# Reading the interface between a minibinder and cytochrome C

We begin with a tyrosine on a helix of our target, cytochrome C. Its ring offers a flat surface to pack against, and its hydroxyl offers a hydrogen bond. Facing it is a 63-residue minibinder built from two helices. Every structure and binding outcome here is predicted, and nothing is measured.

Here is the target: MFRSRHLALAVACFLPTALLAQDKPKVTAASPEAAGEYLMIVGSCHDCHTAGWTESKGKIAKDDQLTGNPVGFKGPWGTVYGKNLRTIAARQSEDHWVHVLQTADGGEGDLPMPWHNTAMMTEEDLRNLYKYTKSLGAKVGARIPRNAKPGMQPQGQYIDLSTQGAAAPADTTKKP

And here is our starting binder: SLSEKEILQLHLDEIKRMKADAIADVRKNSKGKLSKEETEKTVKYVRNAYDIKIEYIERLLAQ

That tyrosine is the target's Tyr38, and the binder's Leu8, Tyr56 and Leu60 gather around it. Along the binder's second helix, Tyr45, Asn48 and Ile52 cover the target's stretch from Trp53 to Gly58, while Glu55 forms a salt bridge with target Lys57. Each step makes its substitutions in the running best, initially this design.

## Step 1: Lysine 53 to leucine, tyrosine 56 to arginine

Once we change lysine 53 to leucine and tyrosine 56 to arginine, the binder is predicted to bind more loosely. On the second helix, Lys53 lies against target Ile41 and Val42 and hydrogen-bonds to Ser44, while Tyr56 meets target Tyr38 and Ile41. The variant cannot be placed reliably. Losing that hydrogen bond or bringing charge to a greasy patch could be responsible. We keep the starting design.

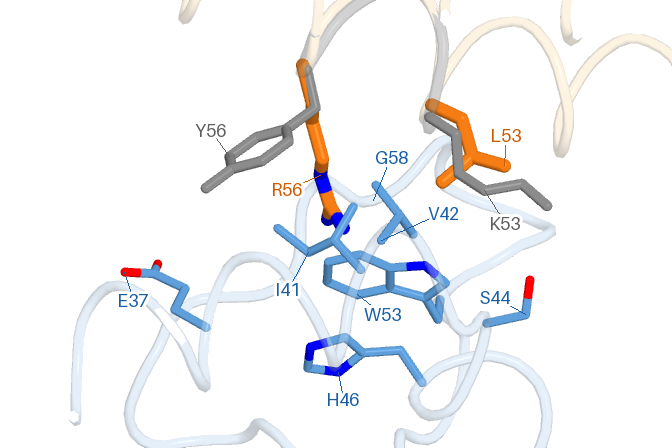
Lysine 53 to leucine and tyrosine 56 to arginine are overlaid on the earlier pose, with old side chains gray, new ones orange, and target residues, including Ile41, Val42 and Ser44, blue. In every panel, a dashed line is a polar contact in that particular model; the discussion ignores those that don't recur across predictions.

## Step 2: Asparagine 48 to glutamine, lysine 53 to aspartate

Introduced into the running best, asparagine 48 to glutamine and lysine 53 to aspartate produce a loss in predicted binding. Binder Asn48 hydrogen-bonds to the backbone of target Thr54, and glutamine may be too long for that geometry. Aspartate at 53 reverses the charge and shortens the reach. With no dependable pose, these remain guesses, and we drop both.

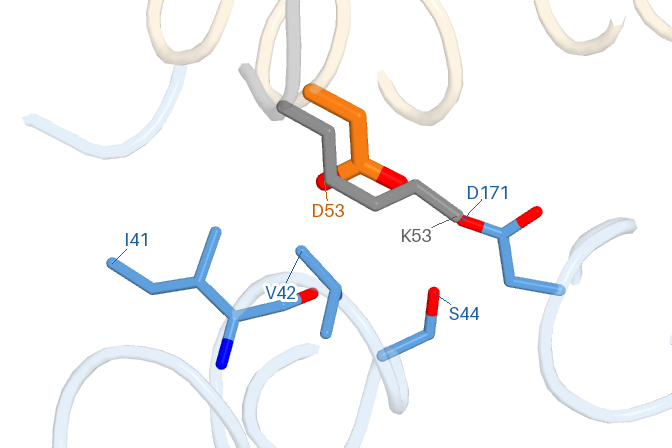
Lysine 53 to aspartate appears with target Ile41, Val42 and Ser44.

## Step 3: Glutamate 38 to methionine, tyrosine 56 to aspartate

We modify the binder through glutamate 38 to methionine and tyrosine 56 to aspartate, and its computed affinity falls. The binder's Glu38 only grazes target Thr172, whereas its Tyr56 rests on target Tyr38 and Ile41. Trading that ring for a small acid seems the likelier cause, but the variant's placement is uncertain. Neither substitution stays.

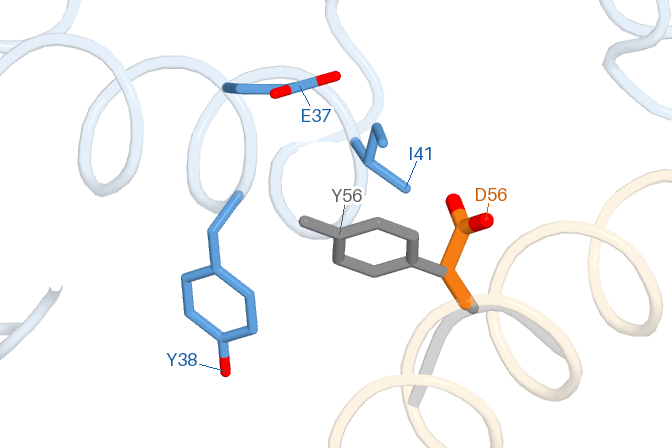
Tyrosine 56 to aspartate is overlaid on the earlier pose beside target Glu37, Tyr38 and Ile41.

## Step 4: Histidine 11 to glutamine, aspartate 13 to glutamate, threonine 42 to alanine

For the variant with histidine 11 to glutamine, aspartate 13 to glutamate and threonine 42 to alanine, modelled binding strength shrinks. On the first helix, His11 brushes target Tyr38 and Asp13 has no lasting partner. On the second, Thr42 skims target Ala170 and Asp171. Such faint contacts explain little, and the variant finds no convincing pose, so we leave it.

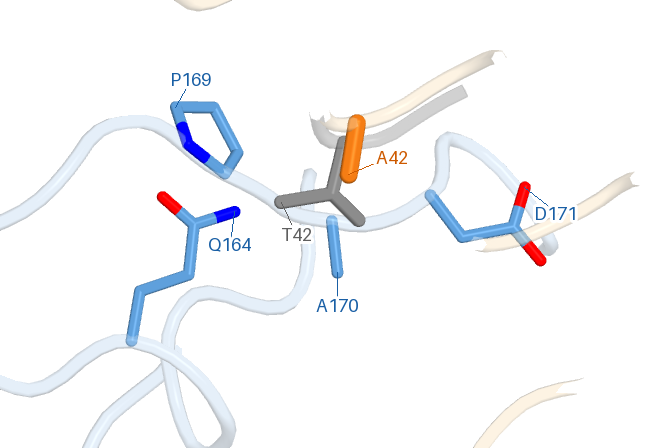
Threonine 42 to alanine is shown with target Pro169, Ala170 and Asp171.

## Step 5: Threonine 42 to asparagine

The threonine 42 to asparagine variant binds the target better, according to the prediction. The binder shifts, and position 42 now brushes target Asp160 and Thr163. Binder Asn48 gains a hydrogen bond to the backbone of target Glu55, and binder Tyr56 reaches target Val42. Meanwhile the binder's Leu34, Lys53 and Ile57 stop packing against target Thr163, Ile41 and Val42, respectively. The benefit may lie in this resettling, since the asparagine itself touches so little. This becomes our running best.

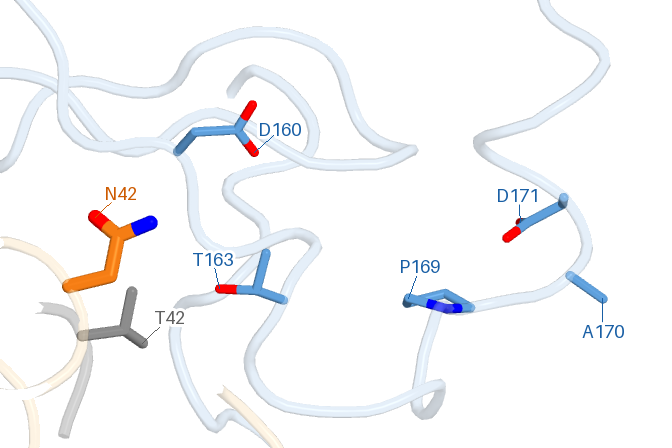
Threonine 42 to asparagine appears with target Asp160, Thr163, Ala170 and Asp171.

## Step 6: Aspartate 25 to leucine, tyrosine 56 to arginine

Once we change aspartate 25 to leucine and tyrosine 56 to arginine, the binder is expected to bind far more loosely. Asp25, on the first helix, hardly reaches target Thr163, but Tyr56 now covers target Tyr38, Ile41 and Val42. No trustworthy pose emerges. That hydrophobic patch probably disfavors a charge, although position 56 has not changed alone. We discard the pair.

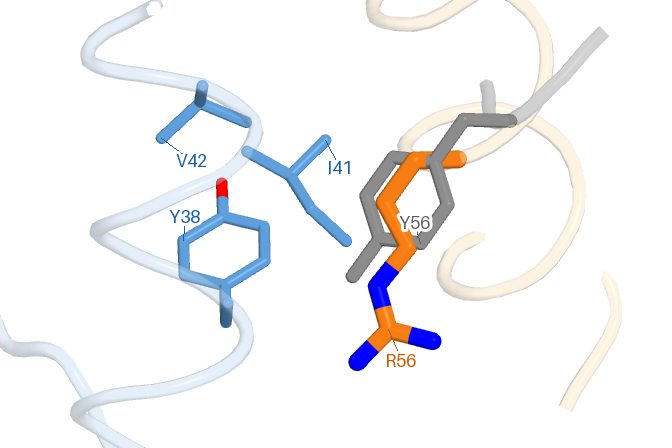
Tyrosine 56 to arginine is drawn with target Tyr38, Ile41 and Val42.

## Step 7: Isoleucine 7 to threonine, isoleucine 15 to leucine

Introduced together, isoleucine 7 to threonine and isoleucine 15 to leucine produce a large gain in predicted binding. Neither first-helix isoleucine has a steady target contact. Afterwards Thr7 still has none, Leu15 grazes target Thr172, and binder Leu8 regains its starting contact with target Tyr38. That hardly explains so large a gain. Leucine's preference for helices might contribute, but we cannot credit either substitution separately. Both go forward.

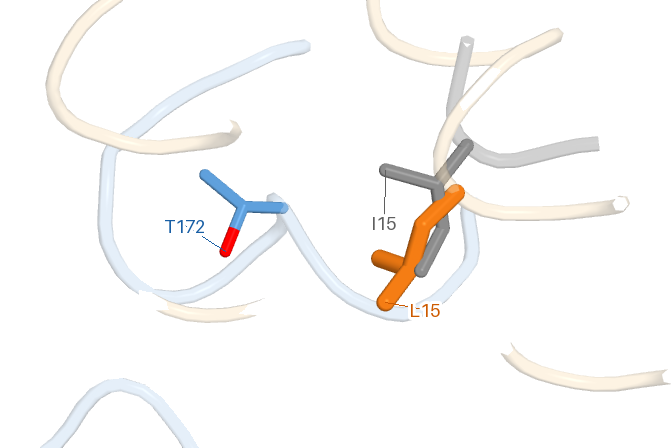
Isoleucine 15 to leucine is shown beside target Thr172.

## Step 8: Alanine 49 to methionine

We modify the binder through alanine 49 to methionine, and its computed affinity drops. Ala49, midway along the second helix, lightly touches target Asp47 and Thr54. Methionine packs against that threonine, and binder Asp51 meets target Lys57, but binder Asn29 loses its hydrogen bond to the backbone of target Thr163. In this pose, the added bulk may cost more than it earns. Alanine stays.

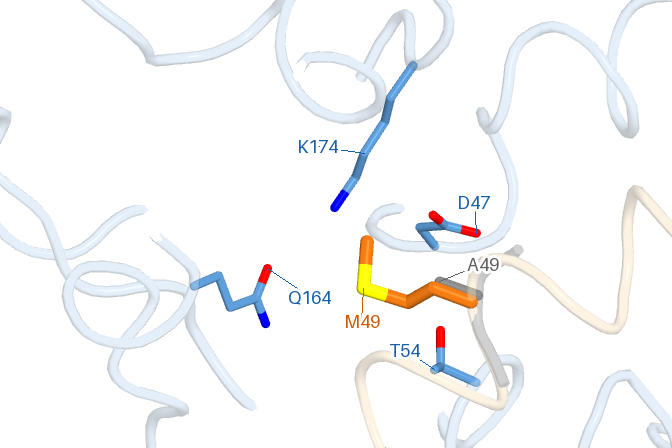
Alanine 49 to methionine appears with target Asp47 and Thr54.

## Step 9: Tyrosine 45 to phenylalanine

For the tyrosine 45 to phenylalanine variant, predicted binding strength diminishes. Tyr45, on the second helix, lies against target Thr54, Glu55 and Ile159. Without the hydroxyl, the binder moves and the ring exchanges target Glu55 for Phe73. Perhaps a polar tip better suits this partly polar surface. We retain tyrosine.

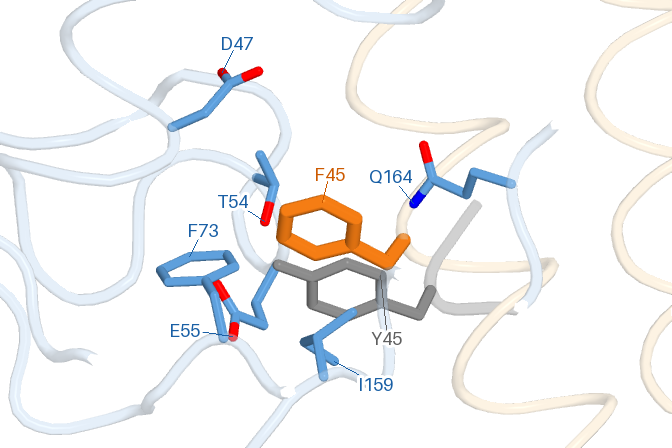
Tyrosine 45 to phenylalanine sits among target Thr54, Glu55, Phe73 and Ile159.

## Step 10: Asparagine 42 to proline

The asparagine 42 to proline variant is predicted to bind about equally well. Where asparagine skims target Thr163, proline rests on target Ala167. The pose adjusts, and binder Val46 loses contact with target Gln164, so gain and loss may cancel. Proline often disrupts helices, yet it seems tolerated here. The running best keeps asparagine.

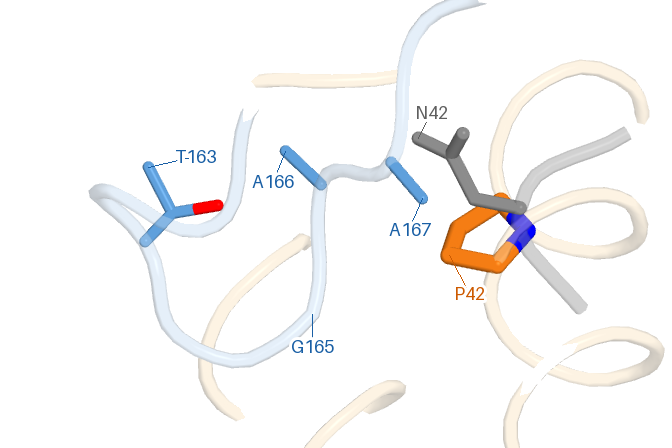
Asparagine 42 to proline is drawn with target Thr163 and Ala167.

## Step 11: Tyrosine 45 to arginine, leucine 60 to valine

Once we change tyrosine 45 to arginine and leucine 60 to valine, the modelled binder holds on far more loosely. Arg45 forms a salt bridge with target Glu55 and keeps Ile159, but leaves Thr54. Near the end of the second helix, the shorter Val60 no longer reaches target Tyr38. As the binder moves, its Asn29 and Val46 also release target Thr163 and Gln164. The salt bridge apparently cannot repay these losses, and we keep neither substitution.

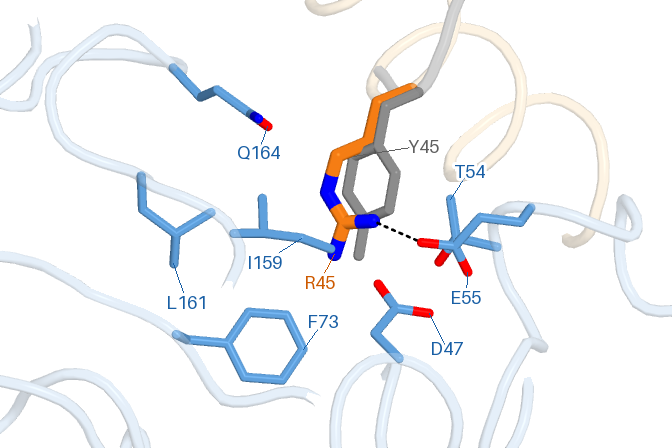
Tyrosine 45 to arginine appears with target Thr54, Glu55 and Ile159.

## Step 12: Glutamate 4 to histidine, valine 46 to isoleucine, alanine 49 to leucine

Introduced into the running best, glutamate 4 to histidine, valine 46 to isoleucine and alanine 49 to leucine produce a large loss in computed binding. Beforehand, Glu4 brushes target Thr28, Val46 leans on target Gln164, and Ala49 skims target Asp47 and Thr54. Enlarging neighbors on one helical face could crowd the interface, but without a reliable pose we cannot tell. We set all three aside.

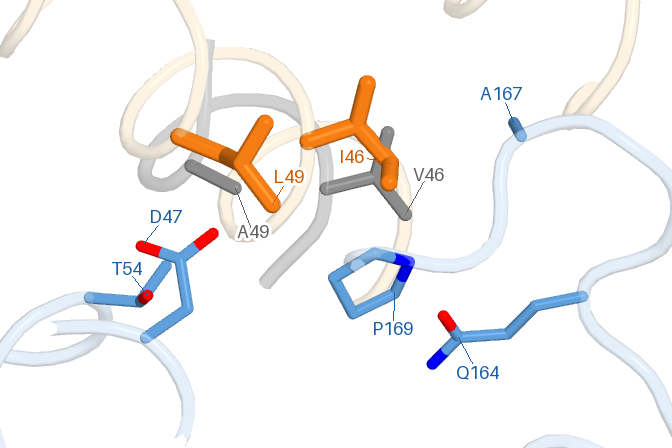
Alanine 49 to leucine and valine 46 to isoleucine are shown with target Asp47, Thr54 and Gln164.

## Step 13: Leucine 8 to tryptophan, leucine 34 to phenylalanine

We alter the binder through leucine 8 to tryptophan and leucine 34 to phenylalanine, and its predicted affinity falls steeply. Trp8, on the first helix, meets target Tyr38 just as leucine does. In the binder's loop, Phe34 turns a glancing touch on target Thr163 into packing. These contacts do not explain the decline. Both leucines stay.

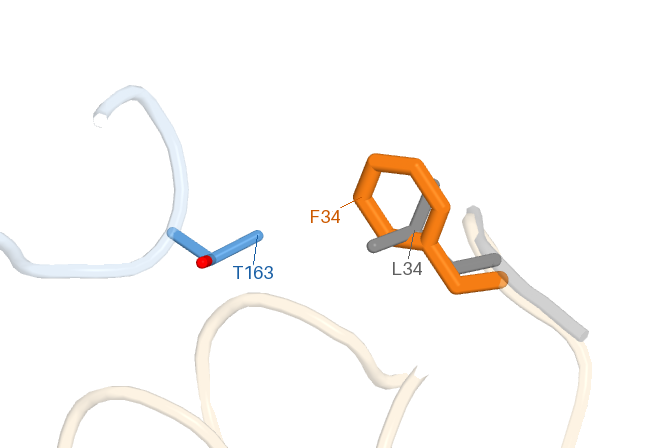
Leucine 34 to phenylalanine is drawn beside target Thr163.

## Step 14: Valine 46 to isoleucine

For valine 46 to isoleucine alone, the expected strength of binding shrinks. Either side chain rests on target Gln164, yet in the variant the binder's distant Leu8 loses target Tyr38. One extra carbon may be enough to disturb how the helices sit. We keep valine.

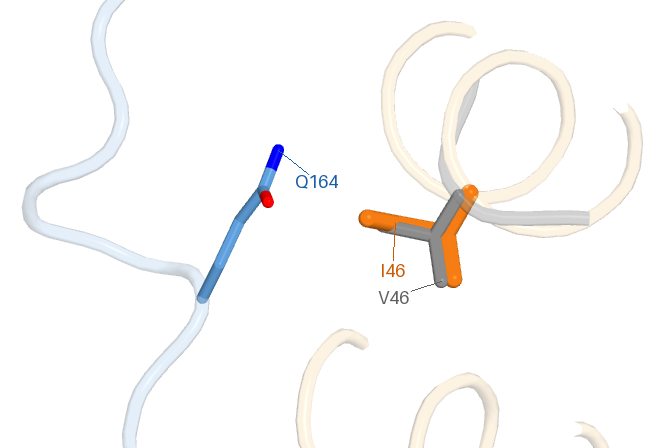
Valine 46 to isoleucine appears next to target Gln164.

## Step 15: Tyrosine 50 to leucine

The tyrosine 50 to leucine variant binds worse in the prediction. From the second helix, Tyr50 lies against target Thr172 and hydrogen-bonds to its backbone. Leucine makes no lasting contact, and the binder shifts. We can infer that this position benefits from tyrosine's reach, its hydroxyl or both. Tyrosine stays.

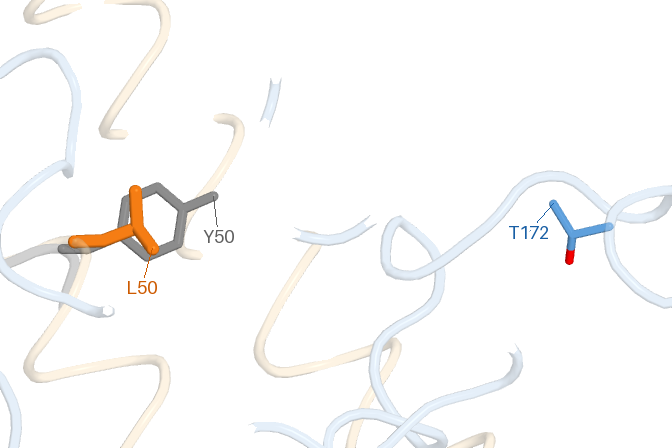
Tyrosine 50 to leucine is shown with target Thr172.

## Step 16: Valine 26 to alanine, asparagine 48 to serine, lysine 53 to tyrosine

Once we change valine 26 to alanine, asparagine 48 to serine and lysine 53 to tyrosine, predicted binding becomes far looser. Val26, on the first helix, covers target Thr163 and Gln164, while binder Asn48 and Lys53 hydrogen-bond to target Thr54 and Ser44, respectively. The smaller side chains may fall short, and tyrosine lacks lysine's flexibility and charge. No clear pose helps us separate these possibilities, and the running best stands.

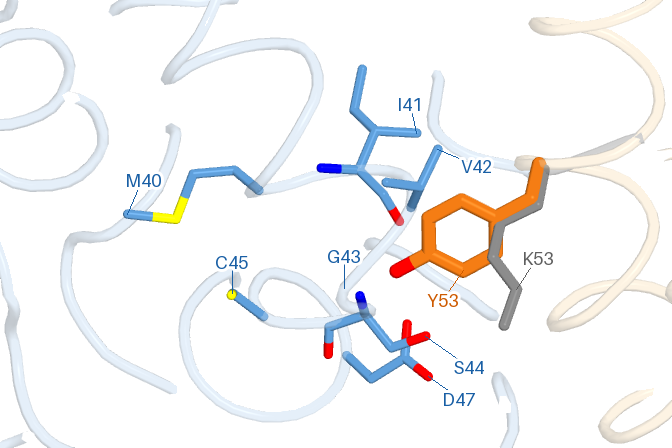
Lysine 53 to tyrosine is overlaid on the earlier pose near target Ile41, Val42, Ser44 and Asp47.

## Step 17: Leucine 8 to arginine, alanine 49 to methionine, isoleucine 52 to valine

Introduced together, leucine 8 to arginine, alanine 49 to methionine and isoleucine 52 to valine produce a large gain in predicted binding. Arg8 still meets target Tyr38, and Val52 keeps isoleucine's contacts with target Trp53, Lys57 and Gly58. But the pose changes, and position 49 leaves target Asp47 and Thr54 to pack against target Cys13, a plausible partner for methionine.

Elsewhere, binder Leu2 and Glu4 pick up target Pro25 and Thr28, and binder His11 hydrogen-bonds to target Tyr38. The binder's Asn29 and Val46 release target Thr163 and Gln164. Remember that Met49 alone lowers predicted binding when it lies on target Thr54. Its value may depend on its surroundings, and we can credit only the combination. All three go forward.

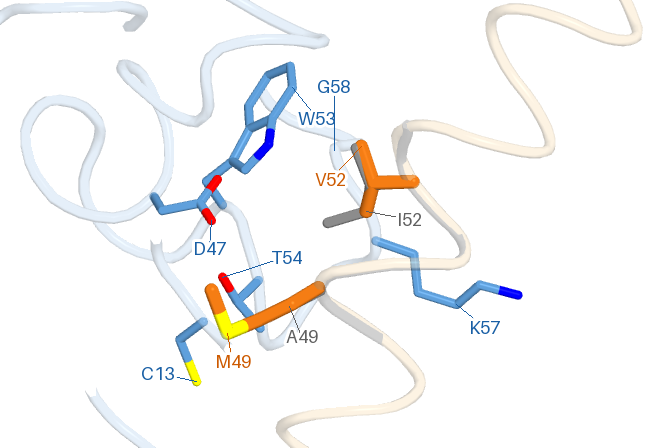
Isoleucine 52 to valine and alanine 49 to methionine appear with target Cys13, Trp53, Lys57 and Gly58, the old binder overlaid on the new pose.

## What this target wants from a binder

Our best design overall is the one from step 17: SLSEKETRQLHLDELKRMKADAIADVRKNSKGKLSKEETEKNVKYVRNMYDVKIEYIERLLAQ

It carries isoleucine 7 to threonine, leucine 8 to arginine, isoleucine 15 to leucine, threonine 42 to asparagine, alanine 49 to methionine and isoleucine 52 to valine. Its predicted binding is far better than the starting design's, and its interface is modelled with confidence.

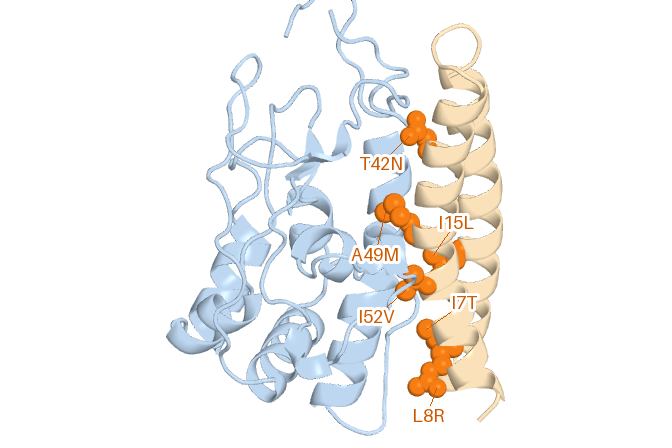
The whole final complex shows the target in pale blue and the binder in pale orange, with side chains that differ from the start as orange spheres.

So we return to the target's Tyr38. The predictions favor surrounding it with the binder's aromatic Tyr56, aliphatic Ile57 and Leu60, long Arg8 and hydrogen-bonding His11. They also favor lysine at binder position 53, whose carbon chain lies along target Ile41 and Val42 while its charged tip engages Ser44 and Asp47.

Across the target's Trp53 to Gly58, the favored design offers tyrosine at 45, a backbone-binding asparagine at 48, a compact valine at 52 and an acid at 55. It also covers the target's helix from Leu9 to Leu19 with its own hydrophobic Leu15, Met18, Val26, Val46 and Met49, while its Tyr50 hydrogen-bonds to the backbone of target Ala12. Binder Asn42 hydrogen-bonds to target Gln164.

The predictions disfavor phenylalanine at binder position 45, isoleucine at 46 and leucine at 50, each tried alone. They also disfavor variants that put a charge at 56, replace Lys53, shorten Leu60 or add large rings at 8 and 34, although that evidence comes from combinations. Overall, they favor hydrophobic packing that leaves the polar anchors in place, with any added bulk judged alongside its neighbors.